# Design review: a minibinder for a Roadblock/LC7/MglB family protein

Target sequence: MHDSNITTTSANKEMAELRVICDRELAELSQNYPEISLAVVASADARLISFKSAITRDGNRLAAMTGALLGLCESMARELSAGACRSTIVSMDDYTCIIVHIEGPQYPLVLAIGVDHSIMLALSRRVALDLATRISSRMYGSS

Starting binder sequence: SELMARRIRRATRRGFRENKVLREDFGITLEDITVTIRGLLITVTLRLRDADGRPFTVESTNPNMEAIRAAQ

Predicted complex (target, then binder):
Amino acid sequence: MHDSNITTTSANKEMAELRVICDRELAELSQNYPEISLAVVASADARLISFKSAITRDGNRLAAMTGALLGLCESMARELSAGACRSTIVSMDDYTCIIVHIEGPQYPLVLAIGVDHSIMLALSRRVALDLATRISSRMYGSS
Amino acid sequence: SELMARRIRRATRRGFRENKVLREDFGITLEDITVTIRGLLITVTLRLRDADGRPFTVESTNPNMEAIRAAQ
Repeated sequence: MHDSNITTTSANKEMAELRVICDRELAELSQNYPEISLAVVASADARLISFKSAITRDGNRLAAMTGALLGLCESMARELSAGACRSTIVSMDDYTCIIVHIEGPQYPLVLAIGVDHSIMLALSRRVALDLATRISSRMYGSS
Repeated sequence: SELMARRIRRATRRGFRENKVLREDFGITLEDITVTIRGLLITVTLRLRDADGRPFTVESTNPNMEAIRAAQ
């Protein structure tokens, strides 16, 4: 019964590699789009992978909220007999959060970015979708 | 269809009721659910309030599998 130790060690290495990829991508996002004040990558079970914020915020709370919203959207998709929810937009008076799915072979991930009204929604959505695609591509391209 | 919208609203209310993190940890309340069916897409809009009573919306867009299947 020692095979579980090997499997757990391999999963830990995969998670560490994922964190490196996400940290790098979020750092590049901050450089290219300082208007994006918040970025979170989390697993579907709300475990925080990577977090960057220009505001003081609790990354674990944001990951939990993001995961809970994703879970609700997936319940709706299940009733529709559809694939995963494509994108979710959370709209407030002065702030918008865009939540997108990151495609992965073994564990689904969620990307959330937070923007104020200084950047157009269409651009913010495109940035989020492009970033999700880049993270997914780097995960598949790693050897 | 009107039947699909009703099913979606019912499933969404059930999913929210079961989401203890949103309800208990974040104090979120669900006020309304709107379903918009446009061609091959279904948009579900939730009108919510945070723990401070401030309104916000969540909008999710999904494929309309009944319409996609019928177009095949």

The target was a putative regulator of Ras-like GTPase activity from Rhodanobacteraceae. Its site combined a largely hydrophobic helical surface (Arg61 to Leu80), a loop (Ser81 to Cys85) and a strand (Arg86 to Ser91). The 72-residue binder laid helix 1 against the helical surface and paired strand 3 with the target's strand.

All structures, gains, losses and neutral effects described here were computed rather than measured. Each mutant was made from the best design so far, called the parent sequence.

## 1. Arg7→Ala/Phe26→Arg/Glu59→Asn

Computed against the starting sequence, Arg7→Ala/Phe26→Arg/Glu59→Asn was negative for binding and was dropped. In helix 1, Arg7 had formed a salt bridge with target Glu79, and Phe26 had rested on target Arg61, Ala64 and Met65. Glu59 in strand 3 had shared a backbone hydrogen bond with target Ile89. The mutant could not be placed reliably, so losing the ring or the salt bridge was only a plausible cause.

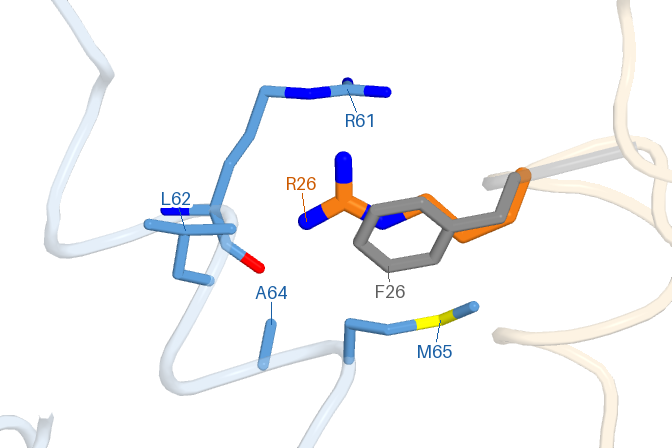
Phe26→Arg overlaid on the parent's pose, with the old side chain gray, the new one orange, and target Arg61, Leu62, Ala64 and Met65 blue. Dashes in these pictures mark polar contacts in a single prediction; only those that persist from model to model count as bonds in the text.

## 2. Asn62→Phe

The Asn62→Phe change seemed to help in the predictions, and the mutant became the parent sequence. This strand 3 residue had touched only target Leu80, whereas phenylalanine also reached target Met76, Ala77 and Cys85. The ring probably filled a hydrophobic space between helix and loop that the small amide could not.

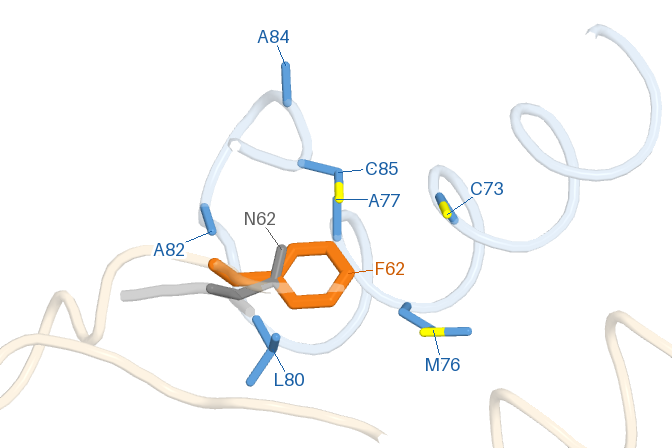
Asn62→Phe among target Met76, Ala77, Leu80 and Cys85.

## 3. Ile28→Met

Ile28→Met was expected to leave binding about as it was and was not kept. Both side chains at this loop position lay against target Met65, which apparently accepted either hydrophobic shape.

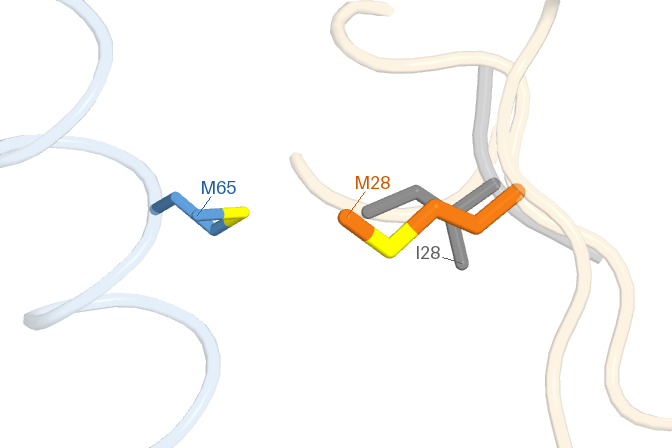
Ile28→Met beside target Met65.

## 4. Phe26→Tyr/Val58→Lys/Ser60→Arg

The predicted binding change for Phe26→Tyr/Val58→Lys/Ser60→Arg was a large decrease, and the parent sequence stood. In strand 3, Val58 had contacted target Val90, and Ser60 had hydrogen-bonded to target Thr88. Long, charged side chains may have fitted poorly there, though the hydroxyl added at position 26, near target Ala64 and Met65, could also have mattered. No dependable complex emerged to show the new contacts.

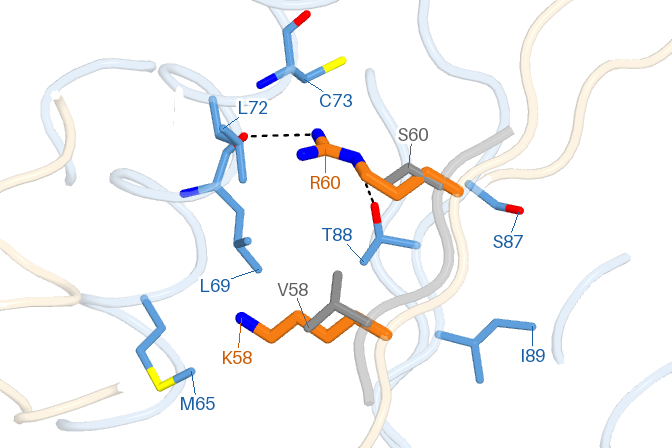
Ser60→Arg and Val58→Lys with target Leu69, Cys73, Thr88 and Ile89.

## 5. Phe56→Ser/Phe62→Tyr

Phe56→Ser/Phe62→Tyr made modelled binding weaker and was discarded. Phe56 in strand 3 had covered target Val90 and Met92, but serine only grazed target Ser91 and Met92. Tyr62 gained a hydrogen bond to the backbone of target Cys73 while losing target Leu80, and binder Ile28 left target Met65. Lost hydrophobic cover was a likely cause, although neither mutation was tried alone.

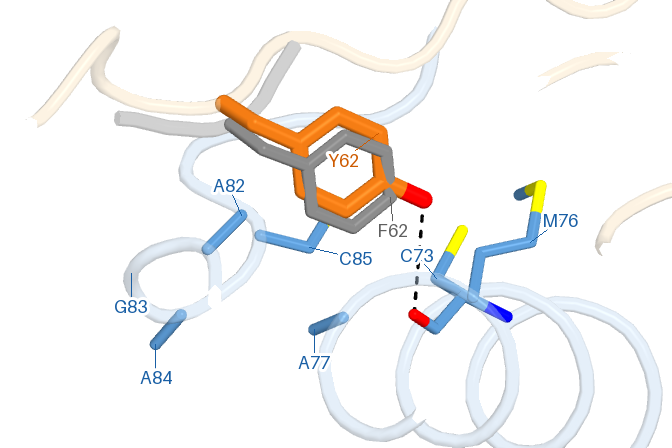
Phe62→Tyr with target Cys73, Met76, Ala77 and Cys85.

## 6. Val44→Leu

Next to the parent sequence, the Val44→Leu mutant was predicted to bind about equally well, so valine stayed. Both residues reached from strand 2 to target Met76, and the extra carbon found no new partner.

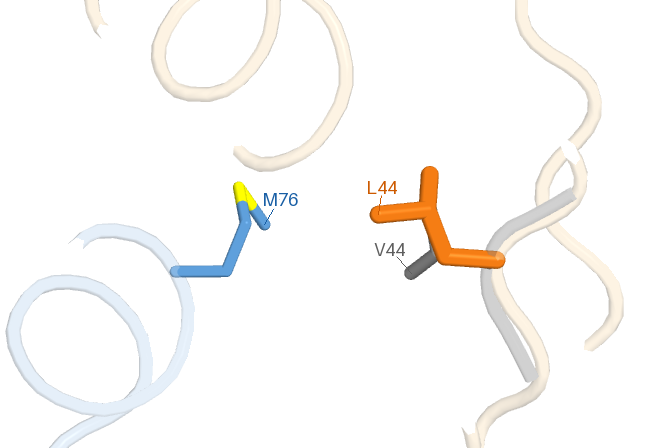
Val44→Leu beside target Met76.

## 7. Val44→Ile/Pro63→Asp

Computed against the parent sequence, Val44→Ile/Pro63→Asp was positive for binding, and both mutations were carried forward. Ile44 kept the contact with target Met76. In strand 3, Pro63 had leaned on target Ala82 and Arg86, whereas Asp63 made a backbone hydrogen bond with target Ala84 and a salt bridge with target Arg86. Aspartate offers a backbone NH and a negative charge, both absent from proline. These may have helped, but their effect was not separated from that of Ile44.

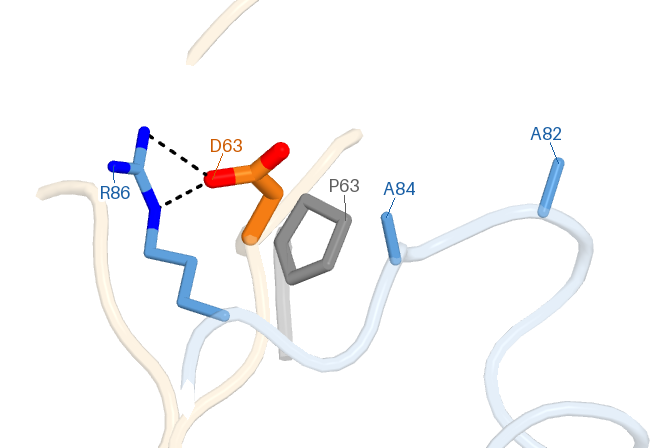
Pro63→Asp with target Ala82, Ala84 and Arg86.

## 8. Leu22→Arg/Thr61→Ile

The Leu22→Arg/Thr61→Ile change seemed to hurt predicted binding badly and was dropped. Leu22 in helix 1 had sat on target Ala68 and Leu69, while arginine found no lasting partner. The same helix also lost contacts from Arg7, Asn19 and Phe26, suggesting that a charge facing this nonpolar patch unsettled it. Ile61 preserved strand 3's backbone pairing with target Arg86 and Ser87, though its side chain could still have carried a cost.

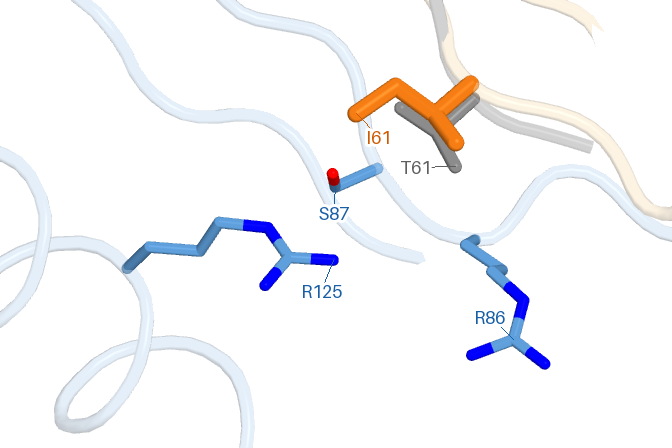
Thr61→Ile with target Arg86, Ser87 and Arg125.

## 9. Thr12→Val/Phe62→His/Met65→Glu

Thr12→Val/Phe62→His/Met65→Glu was expected to weaken binding greatly and was not kept. Val12 in helix 1 still met target Met76, and Glu65 in helix 2 settled on target Ala82, which methionine had only brushed. His62 retained target Cys85 but gave up target Met76, Ala77, Leu80 and Ala84, so the smaller, more polar ring may have suited that space poorly. The binder's Arg7 salt bridge and Ser60 hydrogen bond also disappeared.

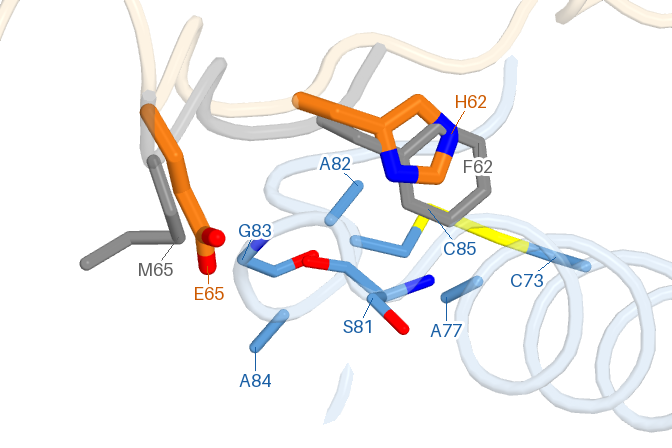
Phe62→His and Met65→Glu with target Ala77, Ala82 and Cys85.

## 10. Arg23→Asn

The computed binding change for Arg23→Asn was essentially none, and arginine stayed. Neither residue at this helix 1 position engaged the target consistently. Shifts elsewhere may have offset each other: binder Val58 gained target Leu69, for example, while binder Arg7 lost target Glu79.

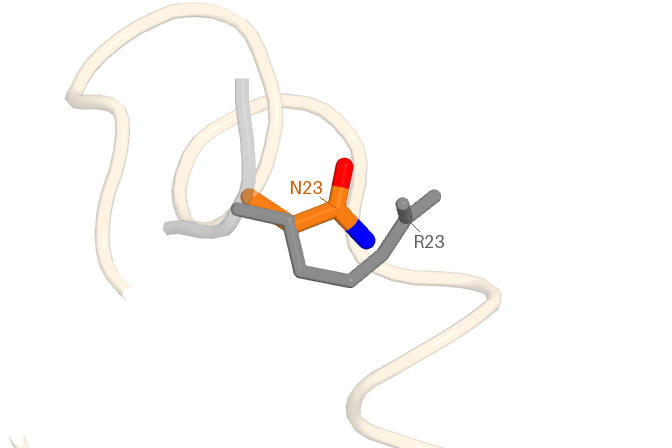
Arg23→Asn, with no target residue near enough to draw.

## 11. Met65→Leu

Met65→Leu in binder helix 2 made predicted binding little different and was not adopted. Leucine sat more firmly on target Ala82 and Gly83, but binder Asp63 lost its backbone bond to target Ala84, perhaps an even trade.

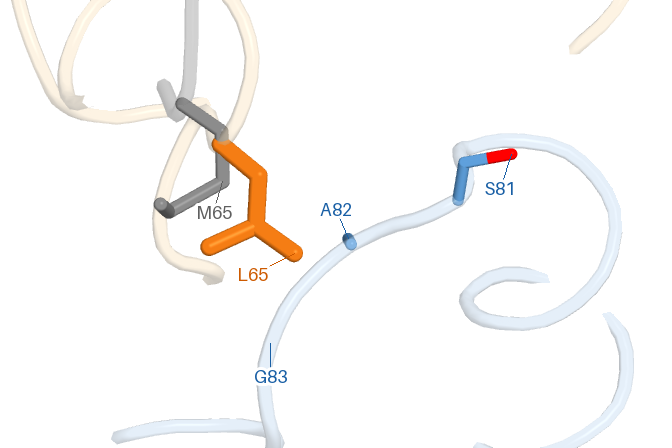
Binder Met65→Leu with target Ser81, Ala82 and Gly83.

## 12. Thr12→Lys/Phe16→Arg/Asp32→Gly

Next to the parent sequence, the Thr12→Lys/Phe16→Arg/Asp32→Gly mutant was predicted to bind far better, and it became the new parent. In helix 1, Lys12 only skimmed target Met76, where threonine had rested, and Arg16 gave up phenylalanine's contact with target Leu72. Position 32 in strand 1 had no stable target contact before or after.

Elsewhere, binder Arg10 took over from Arg7 as the salt-bridge partner of target Glu79, binder Ala11 gained target Met76, and binder Ile8 left target Leu80. Helix 1 may have settled into a better position, but the mutated residues' own contacts did not explain the gain, and none could be credited individually.

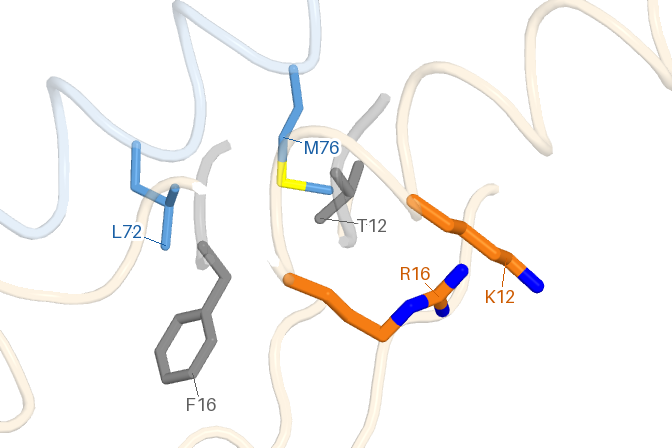
Thr12→Lys and Phe16→Arg with target Leu72 and Met76.

## 13. Ile28→Gln

Computed against the parent sequence, Ile28→Gln was roughly flat for binding and was not kept. The loop's contact with target Met65 faded to a light touch on that residue and target Leu69. Together with the methionine mutant, this suggested a tolerant position.

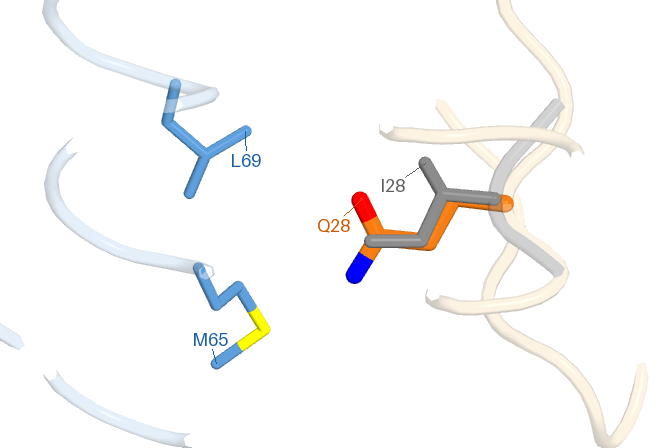
Ile28→Gln with target Met65 and Leu69.

## 14. Phe26→Met/Ile33→Thr

The Phe26→Met/Ile33→Thr change seemed to do little to modelled binding, and the parent sequence stood. Met26 kept target Ala64 and Met65 and exchanged target Arg61 for Ala68, so a flexible hydrophobic chain apparently could stand in for the ring. Thr33 in strand 1 still met target Met76, and binder Glu66 picked up target Ser81.

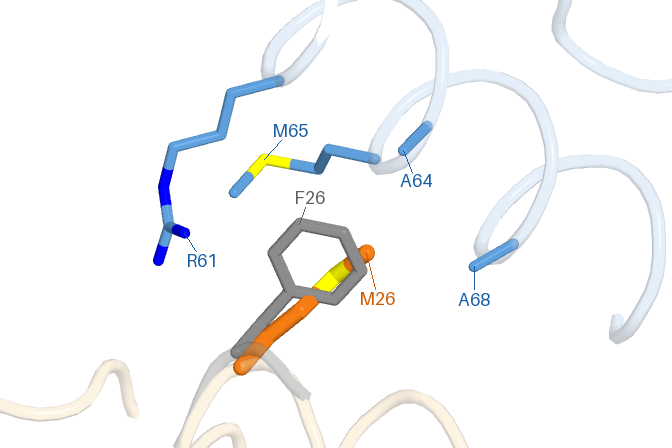
Phe26→Met with target Arg61, Ala64, Met65 and Ala68.

## 15. Asp63→Glu/Met65→Leu

Asp63→Glu/Met65→Leu was expected to leave binding much as it was and was not adopted. Glu63 kept the backbone bonds to target Gly83 and Ala84 and added a hydrogen bond to the latter, but touched target Arg86 without a salt bridge. Leu65 reached target Ala82 as well as Gly83. The bridge was apparently either dispensable or compensated for.

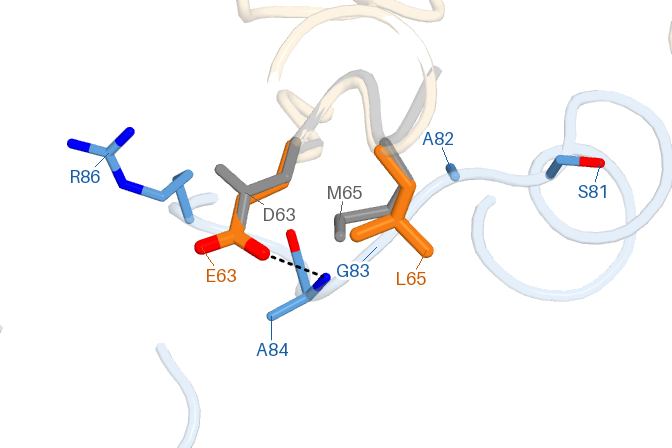
Asp63→Glu and Met65→Leu with target Ala82, Gly83, Ala84 and Arg86.

## 16. Val35→Met

The predicted binding change for Val35→Met was negligible, and valine stayed. This strand 1 residue switched from target Leu80 to target Met76, while binder Ile44 lost target Leu80. The longer chain seemed merely to redistribute hydrophobic contact.

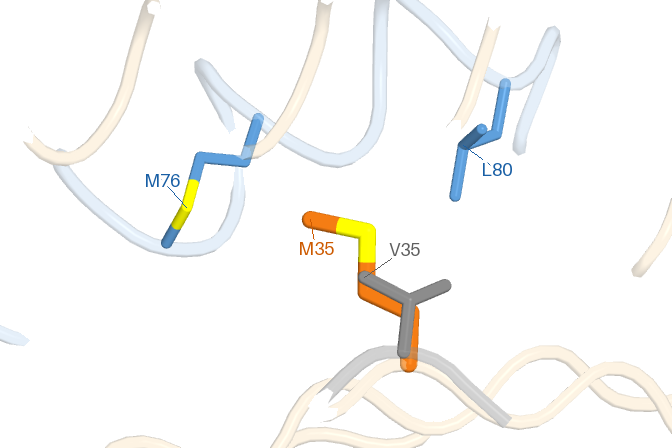
Val35→Met with target Met76 and Leu80.

## The resulting design and the target's preferences

The best design was mutant 12, predicted to bind far better than the start. It carried Thr12→Lys/Phe16→Arg/Asp32→Gly/Val44→Ile/Asn62→Phe/Pro63→Asp.

Final binder sequence: SELMARRIRRAKRRGRRENKVLREDFGITLEGITVTIRGLLITITLRLRDADGRPFTVESTFDNMEAIRAAQ

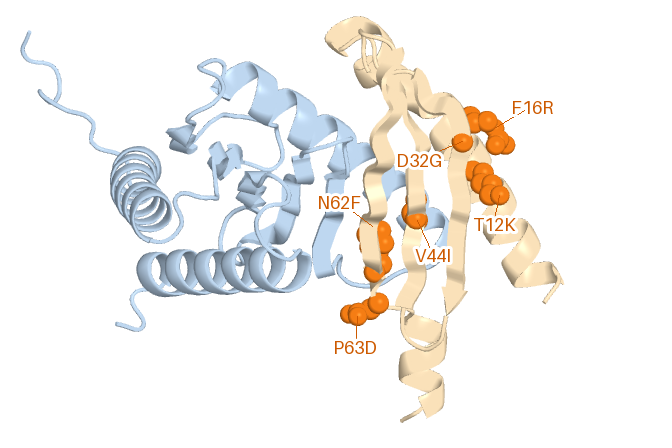
The final complex, with the target pale blue, the binder pale orange and side chains that differ from the start as orange spheres.

The predictions favored a binder whose strand 3 paired with the target's strand and loop through the backbones of positions 57, 59, 61 and 63, with aspartate or glutamate acceptable at 63. Phenylalanine at 62, between the target's helix and loop, was the only gain traced to a single mutation. The favored designs also kept hydrophobic Phe56 and Val58 against target Val90, and a small, hydrogen-bonding Ser60 beside target Thr88.

On the helical surface, the predictions favored binder Leu22, phenylalanine or methionine at 26, and aliphatic residues at 11, 35 and 44 around target Met76 and Leu80. In the best design, binder Arg10 and Arg14 paired with target Glu79, and positions 12 and 16 were basic alongside Gly32, a combination supported only as a set.

Extra bulk at binder positions 35 or 44 brought no predicted gain alone. The predictions disfavored mutants with positive charge at 22, 26, 58 or 60, serine at 56, or histidine or tyrosine at 62. Each of these came with other mutations, so they are cautions rather than individually established causes.